The target is a CRISPR-associated endoribonuclease.

Target sequence: MRLRIDLICTSNPVIDMNSSYHLASLFYRALQRSNPHLSLELHSTPGFKFFTFSKLMVENREFVIEGDRMHLKNRNTHVFFSSPRNEIAAAVVSGLLEKPEISIGGAEFVLSGIKVMREKEIGEREKFVTLSPVSVTTVVEEGGKKKIWDLFPDEPRFYENVRKNLVRKFRSLHGRDPEDEELEIRVLNAKPKMIRIKDTYHRATEMVFEASGSRELLEMGYKAGFGERNSMGFGMVKAL

Starting minibinder sequence: MTEKKELLLVILEQMIAQNEKLEKEDDDDDDEDGPEEIIDYSGEVFKNYKDYLKYLRKKKAELEK

Backbone model:
Amino acid sequence: MRLRIDLICTSNPVIDMNSSYHLASLFYRALQRSNPHLSLELHSTPGFKFFTFSKLMVENREFVIEGDRMHLKNRNTHVFFSSPRNEIAAAVVSGLLEKPEISIGGAEFVLSGIKVMREKEIGEREKFVTLSPVSVTTVVEEGGKKKIWDLFPDEPRFYENVRKNLVRKFRSLHGRDPEDEELEIRVLNAKPKMIRIKDTYHRATEMVFEASGSRELLEMGYKAGFGERNSMGFGMVKAL
Amino acid sequence: MTEKKELLLVILEQMIAQNEKLEKEDDDDDDEDGPEEIIDYSGEVFKNYKDYLKYLRKKKAELEK
């Protein structure tokens, strides 16, 4: 299920740039309010959370960034949300409706509406654009310690790790292997992004890309997000 | 008019303007019918922008009395 969540800023329109962290907290609190058993399952079980969301989007892109602050020049904002598990999306909808007064990054908002979006029927060849940057990592050993390393589209392991991640998501959700595990990604445009999550910075990639191969893997990426940290606001895409 | 009533009117005006823009964008896209559902902040469900906008305009008019 794919959602557009509309929010109107009602306070002084200044938001700290840690918006992905605040949005993640918003969605987890909405889940906890509406479906405590599902929220407990997601918190207590290691593995994929099976949801993703976009950046906070400002109407007509009318905002200015000054330091670590976003200044809204339009009070109408929205966030896209996606999950291959409809019960997660439904719980988020119910939880947001129960408490429509929302705080994000030091600013106050009200929920003005939620739209259930039509999903594209995903084939074996699609063109995607990121609505939130794609995070891909690898583990390297340095001096006997394991260290997490961010990967980018100029590295072959970026593509292999995206593919492996989608295969693992598919297995986790469906309890079987996909029929076809092939995936080719051709990046048409890429921009590096530094994303703050609480006190940690993550390097990720905004991109426009063509994906071809397994329909089941492409659909998994479309619904759950590409790459890692999807439930922290990474890897959501729109089909073009 | 109370401070709460003034805030609600501003919110309704912004919702109407936003949904009028979204309706126009959907009309310009020949292959898309818009969202499957529109859920108001009150939880009421609408099937299209025309019915939702009619509802929002009615609520604004009632609040302005």
């Amino acid at each position: 299920m794919r959602l557009r969540i509309d929010l109107i800023c009602t306070s002084n329109p200044v938001i700290d740039m840690n918006s992905s962290y605040h949005l993640a907290s918003l969605f987890y609190r909405a889940l906890q309010r509406s479906n405590p058993h599902l929220s407990l399952e997601l918190h207590s079980t290691p593995g994929f959370k099976f949801f993703t969301f976009s950046k906070l989007m400002v109407e007509n892109r009318e905002f200015v960034i000054e330091g670590d602050r976003m200044h809204l020049k339009n009070r109408n904002t929205h966030v896209f949300f996606s999950s291959p598990r409809n019960e997660i999306a439904a719980a988020v909808v119910s939880g947001l409706l129960e408490k429509p007064e929302i705080s994000i990054g030091g600013a106050e908002f009200v929920l003005s509406g939620i739209k259930v979006m039509r999903e594209k029927e995903i084939g074996e060849r699609e063109k995607f654009v990121t609505l939130s940057p794609v995070s891909v990592t690898t583990v390297v050993e340095e001096g006997g310690k394991k260290k997490i390393w961010d990967l980018f589209p100029d590295e072959p392991r970026f593509y292999e790790n995206v593919r492996k991640n989608l295969v693992r998501k598919f297995r986790s959700l469906h309890g079987r292997d996909p029929e076809d595990e092939e995936l080719e990604i051709r990046v048409l445009n890429a921009k590096p992004k530094m994303i703050r999550i609480k006190d940690t910075y993550h390097r990720a990639t905004e991109m426009v890309f063509e994906a071809s191969g397994s329909r089941e893997l492409l659909e998994m990426g479309y619904k759950a997000g590409f790459g890692e940290r999807n439930s922290m606001g990474f890897g959501m895409v729109k089909a073009l | 008019m109370t401070e709460k009533k003034e805030l609600l009117l501003v919110i309704l005006e912004q919702m109407i303007a936003q949904n009028e823009k979204l309706e126009k964008e959907d009309d310009d896209d020949d292959d898309e019918d818009g969202p499957e559902e529109i859920i108001d902040y009150s939880g009421e469900v609408f099937k299209n922008y025309k019915d939702y906008l009619k509802y929002l305009r009615k609520k604004k008019a009632e609040l302005e009395k």

All structures and binding effects described here are computed predictions, and none has been tested by experiment.

## Trial 1: K21R

Q: Lys21, in the binder's first helix, forms a salt bridge with target Glu59 and a hydrogen bond to Asn60. What does K21R do?

A: Predicted binding is about unchanged, so Lys21 stays. Arginine keeps the salt bridge but lacks the hydrogen bond, suggesting that either positive side chain serves.

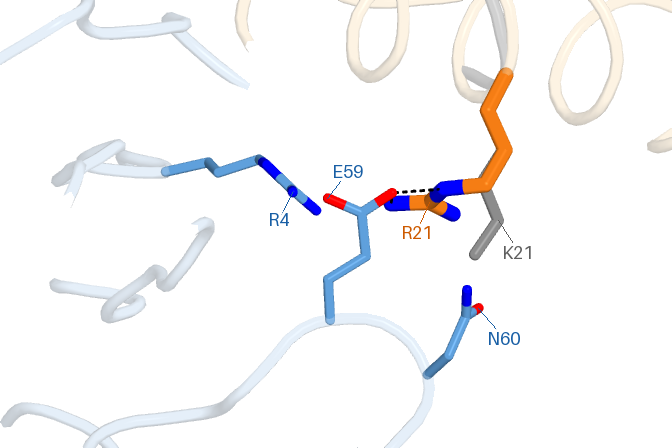
K21R beside target Arg4, Glu59 and Asn60, with the old side chain gray, the new one orange and target residues blue. Throughout, dashed lines are the polar contacts of just the one model drawn; the discussion ignores those that don't recur across predictions.

## Trial 2: Q14Y and Q18S

Q: In the same helix, Gln14 rests against target Ile8, and Gln18 hydrogen-bonds to target Asp6. How do Q14Y and Q18S fare together?

A: They bring a predicted gain and are carried forward. Tyr14 lies against target Ile8, Arg75 and Asn76, with a backbone hydrogen bond to Asn76, while Ser18 hydrogen-bonds to target Glu59. The ring's broader contact may help, though either substitution could be responsible.

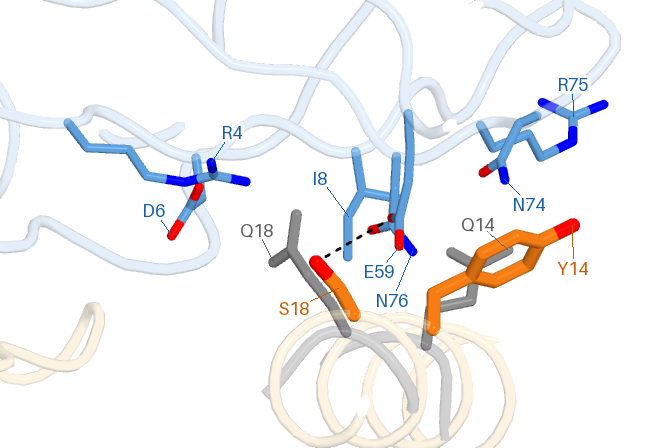
Q14Y and Q18S among target residues including Asp6, Ile8, Glu59, Arg75 and Asn76.

## Trial 3: Y41A

Q: Tyr41, in a binder loop, only grazes target Leu97, Leu111 and Ser112. What happens when Y41A removes its ring?

A: Predicted binding is greatly improved, and Ala41 joins the best design so far. Alanine brushes the same residues plus Gly113, which hardly explains the gain. Perhaps the bulky ring hinders a close fit.

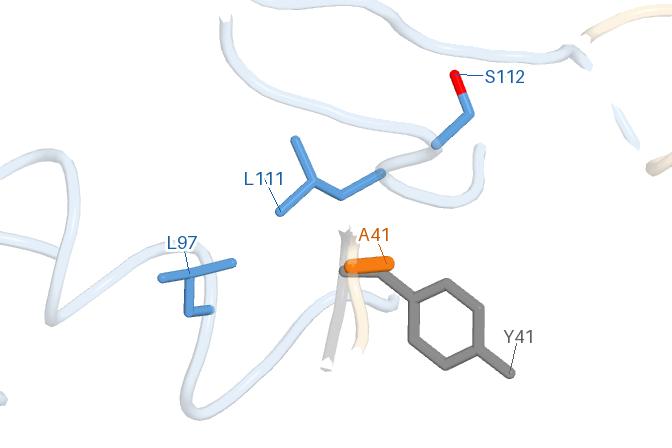
Y41A near target Leu97, Leu111 and Ser112.

## Trial 4: I39V and G43E

Q: Ile39, in the binder's first strand, sits against target Leu97 and Ile114 and pairs with the Ile114 backbone. Gly43, in its second strand, skims Leu97. What follows from I39V with G43E?

A: The predicted loss is large, and both are dropped. No reliable bound arrangement emerges, leaving the cause unclear.

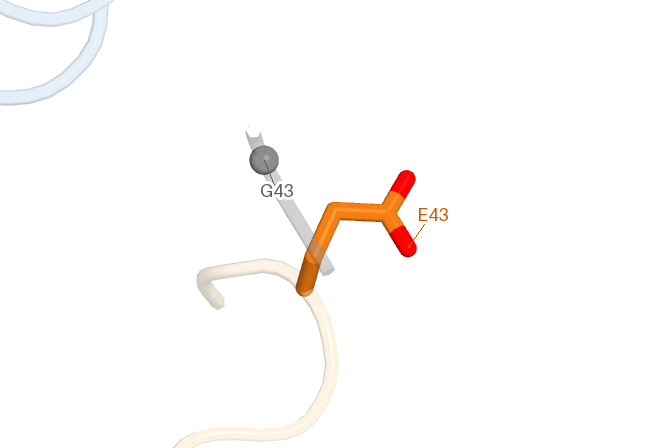
G43E overlaid on the earlier design's pose, with no target residue near enough to draw.

## Trial 5: G34S

Q: Binder loop residue Gly34 lightly touches target Arg118. Does G34S make a difference?

A: The designs are about level by the score, so Gly34 remains. Serine hydrogen-bonds to Arg118, including backbone to backbone, and binder Glu32 and Asp33 reach target Lys238. Asp33 leaves Arg118, however, possibly offsetting these additions.

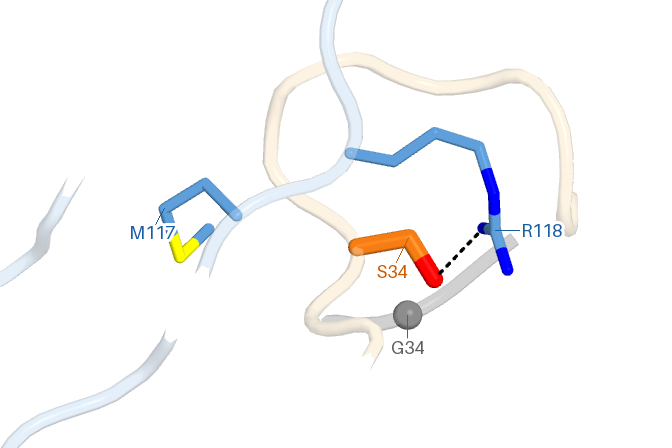
G34S beside target Met117 and Arg118.

## Trial 6: E32D and I39L

Q: Binder loop residue Glu32 has no lasting target contact, while Ile39 meets target Leu97 and Ile114. What do E32D and I39L do?

A: The predicted effect is negative, and neither is kept. Asp32 also finds no steady partner. Leu39 holds on to Ile114 but loses Leu97, so side-chain shape may matter here.

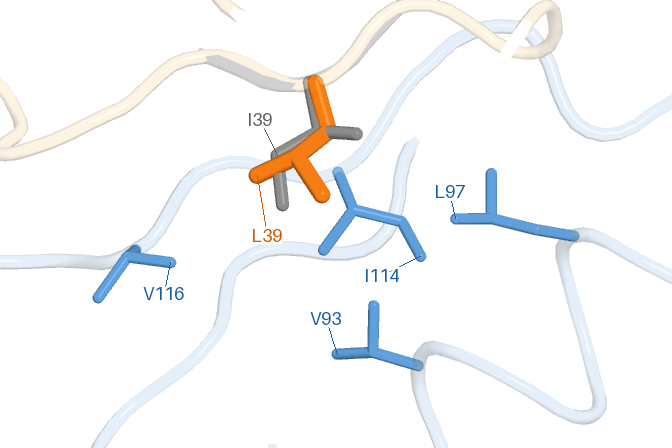
I39L with target Val93, Leu97, Ile114 and Val116.

## Trial 7: E37A

Q: Glu37, in the binder's first strand, lies against target Val116, and their backbones hydrogen-bond. What if E37A shortens it?

A: Predicted binding barely moves, and Glu37 stays. Alanine preserves both interactions, which suggests that neither needs the acidic group.

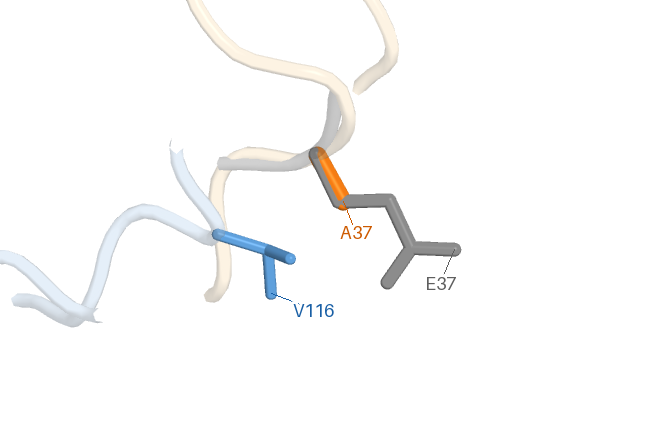
E37A next to target Val116.

## Trial 8: S18T and E32F

Q: Binder Ser18 now only brushes target Arg4, Glu59 and Asn76, and binder Glu32 has no steady partner. How does S18T with E32F compare?

A: It is far inferior by the score and is discarded. Thr18 hydrogen-bonds to target Asn76 and Phe32 meets target Lys120, while binder Asp33 loses target Arg118. These contacts do not clearly explain the drop.

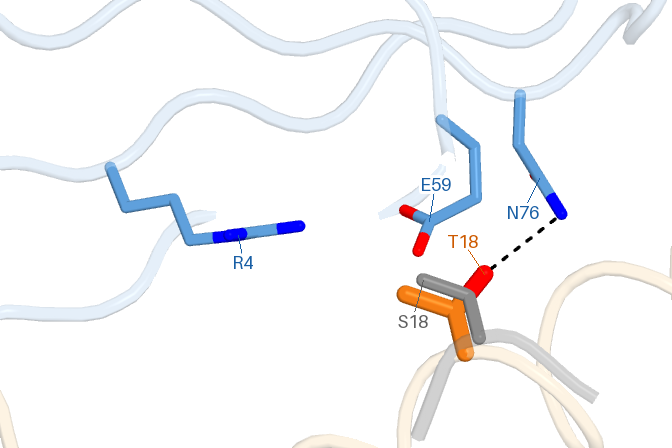
S18T near target Arg4, Glu59 and Asn76.

## Trial 9: Y14F and I38R

Q: Binder Tyr14 contacts target Ile8, Arg75 and Asn76, and Ile38, in the binder's first strand, leans on target Lys115. What comes of Y14F with I38R?

A: Predicted binding is sharply reduced, so neither is retained. The binder cannot be placed with confidence. Removing the hydroxyl could cost a hydrogen bond, and arginine could repel Lys115.

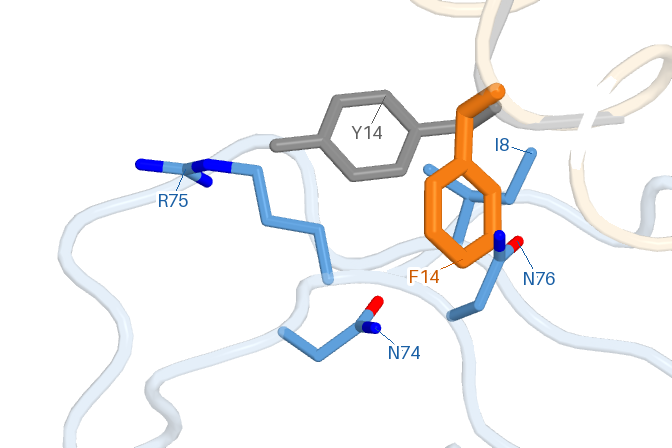
Y14F overlaid on the earlier design's pose, with target Ile8, Asn74, Arg75 and Asn76.

## Trial 10: N19D and I39L

Q: Asn19, in the binder's first helix, hydrogen-bonds to target Lys115, and binder Ile39 touches target Leu97 and Ile114. What about N19D with I39L?

A: A large predicted loss rules out the pair, and the modelled pose is uncertain. I39L also appears in the milder loss of trial 6, so Asp19 may add a cost despite its charge complementing lysine.

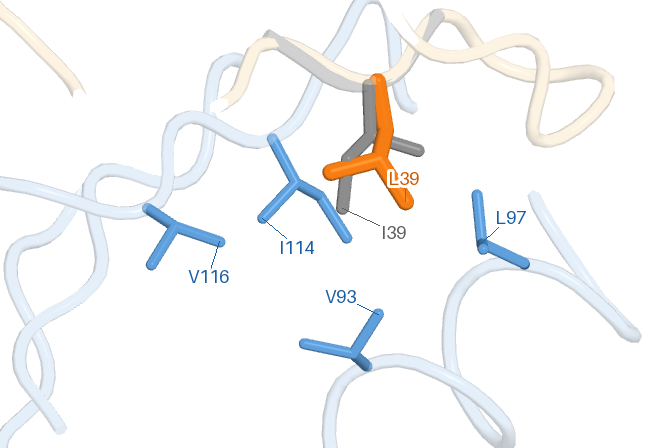
I39L amid target Val93, Leu97, Ile114 and Val116.

## Trial 11: D33R and I39V

Q: Binder loop residue Asp33 rests on target Arg118, and Ile39 on target Leu97 and Ile114. How do D33R and I39V perform?

A: Predicted binding is reduced, and both are set aside. Arg33 touches target Arg118 and Lys120, while Val39 keeps isoleucine's partners. Charge repulsion or valine's smaller nonpolar surface could be responsible.

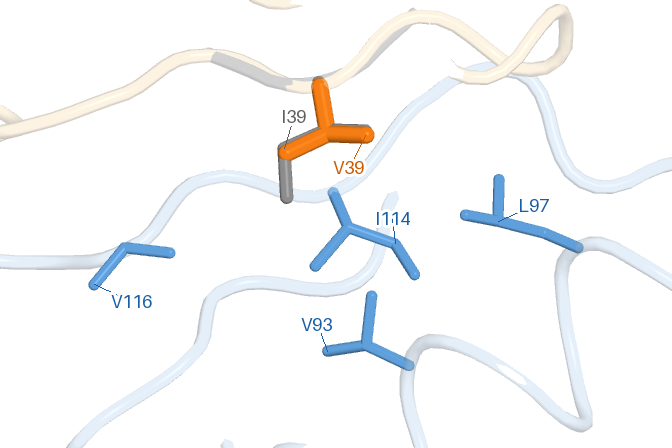
I39V with target Val93, Leu97, Ile114 and Val116.

## Trial 12: I38T

Q: Binder Ile38 lies along target Lys115. What is the effect of I38T alone?

A: The predicted effect is strongly negative, so Ile38 stays. Threonine still touches Lys115, but packing is lost between binder Lys21 and target Glu59, and between binder Ile39 and target Ile114. A nonpolar residue against lysine's hydrocarbon stem may steady the wider interface.

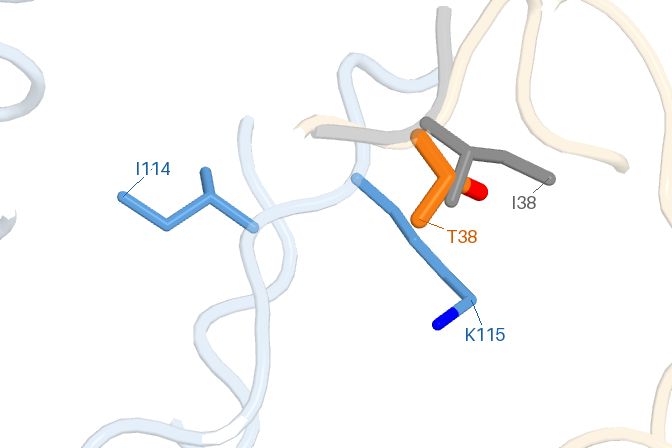
I38T beside target Ile114 and Lys115.

## Trial 13: E32Q and P35R

Q: In the binder's loop, Glu32 lacks a steady contact and Pro35 sits against target Lys115. Where do E32Q and P35R lead?

A: They give a large predicted loss and are not adopted. There is no dependable pose to inspect, but arginine might loosen the loop or repel this basic patch.

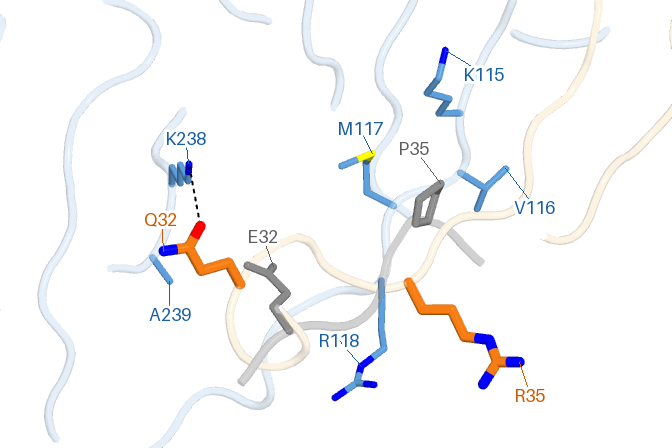
P35R and E32Q with target residues including Lys115, Arg118 and Lys238.

## Trial 14: Y14Q and A41V

Q: Binder Tyr14 spans target Ile8, Arg75 and Asn76, while binder Ala41 grazes target Leu97 and Leu111 through Gly113. What do Y14Q and A41V change?

A: Predicted binding is essentially unchanged, and the best design so far stands. Gln14 retains only Ile8, while Val41 settles against Leu111. A loss and a gain may cancel, or both substitutions may matter little.

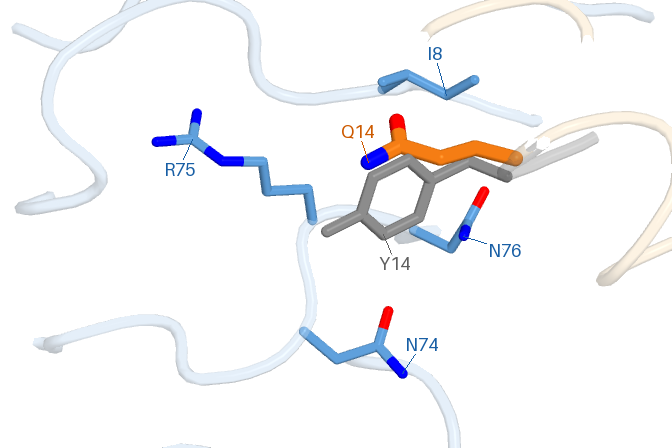
Y14Q near target Ile8, Asn74, Arg75 and Asn76.

## Trial 15: E36K and G43F

Q: Glu36, in the binder's first strand, pairs with the backbone of target Val116 and touches Arg118. Binder Gly43 skims target Leu97. How do E36K and G43F fare?

A: The variant is far inferior by the score and is left behind. Lys36 keeps both contacts and Phe43 presses against Leu97. Like charges near Arg118, or the loss of glycine's backbone freedom, could explain the result.

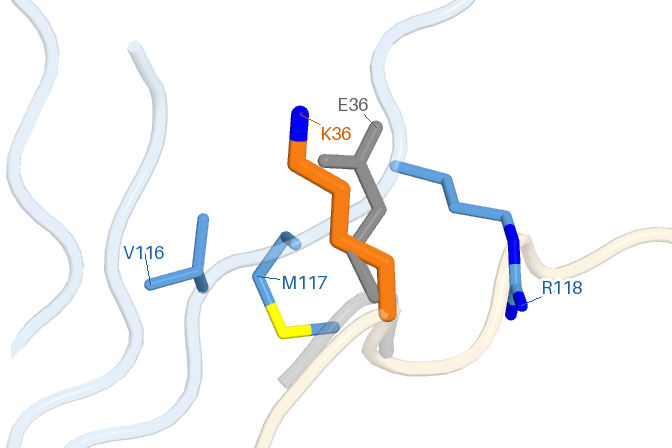
E36K beside target Val116, Met117 and Arg118.

## Trial 16: M15S and G43L

Q: Met15, in the binder's first helix, contacts target Ser112, and binder Gly43 just reaches target Leu97. What happens with M15S and G43L?

A: Predicted binding falls steeply, and neither is kept. With no trustworthy pose, lost methionine packing and strain at position 43 are only possibilities.

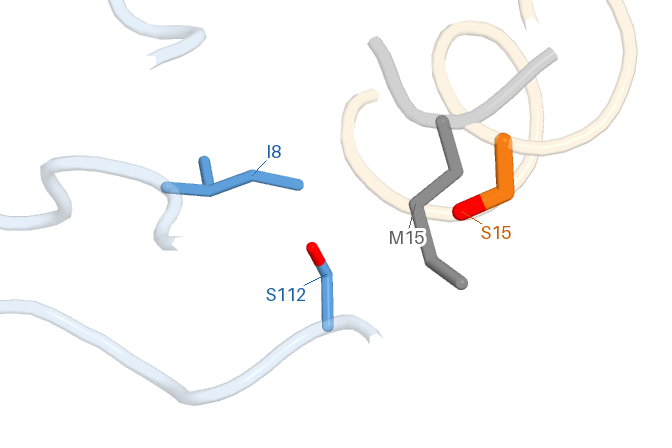
M15S overlaid on the earlier design's pose, with target Ile8 and Ser112.

## Trial 17: E37M and A41P

Q: Binder Glu37 touches and pairs backbones with target Val116, and binder Ala41 lightly meets target Leu97 and Leu111 through Gly113. What results from E37M with A41P?

A: The predicted effect is positive, and both are adopted. Met37 keeps the Val116 interactions and Pro41 nestles against Ser112 and Gly113, although binder Tyr52 loses its hydrogen bond to the Ser112 backbone. Proline may stiffen the loop and methionine may suit valine better, but their contributions cannot be separated.

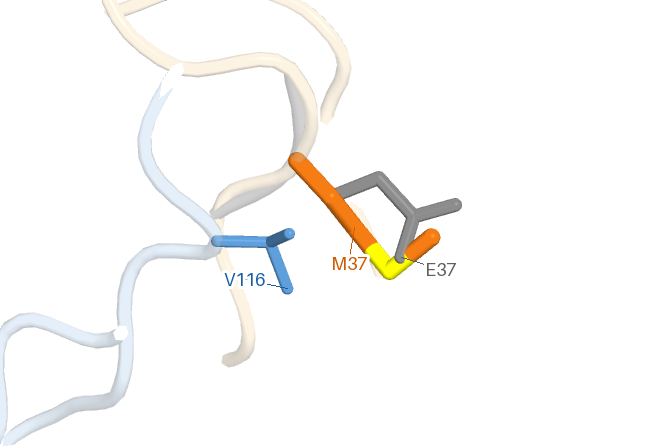
E37M next to target Val116.

## The resulting design

The best design overall comes from trial 17 and carries Q14Y, Q18S, E37M and Y41P. Its predicted binding is greatly improved over the start, with a confidently modelled interface.

Final sequence: MTEKKELLLVILEYMIASNEKLEKEDDDDDDEDGPEMIIDPSGEVFKNYKDYLKYLRKKKAELEK

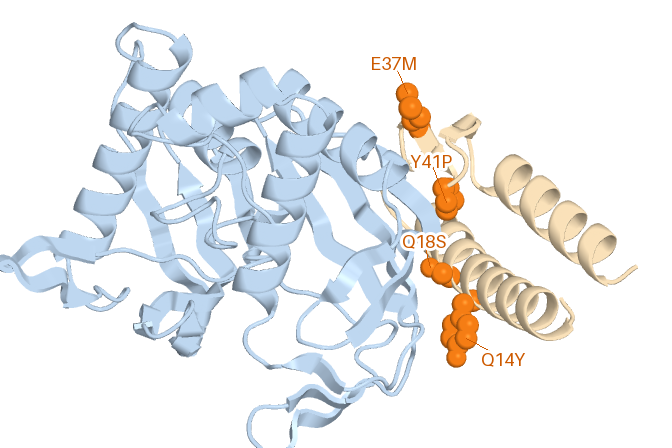
The final complex, with the target pale blue, the binder pale orange and side chains that differ from the start as orange spheres.

## What the predictions favor

The predictions favor a binder strand at positions 36 to 39 that pairs with the backbone of target Ile114 and Val116. Nonpolar Ile38 against target Lys115 has direct support, since threonine alone brings a large predicted loss. Isoleucine also seems preferred at 39, facing target Leu97 and Ile114, though leucine and valine appear only alongside other substitutions. Position 37 accepts glutamate, alanine or methionine. At 41, compact alanine or proline is favored over tyrosine.

The binder's first helix supplies the other main contacts: Tyr14 on target Ile8, Arg75 and Asn76, Met15 on target Ser112, Asn19 hydrogen-bonding to target Lys115, and Leu22 on target Arg4. Position 21 takes lysine or arginine opposite target Glu59.

Paired substitutions argue, less firmly, for keeping binder Gly43 and avoiding positive charge at binder positions 33, 35, 36 and 38, near target Lys115 and Arg118. Extra contacts from the binder's acidic loop do not in themselves ensure a predicted gain.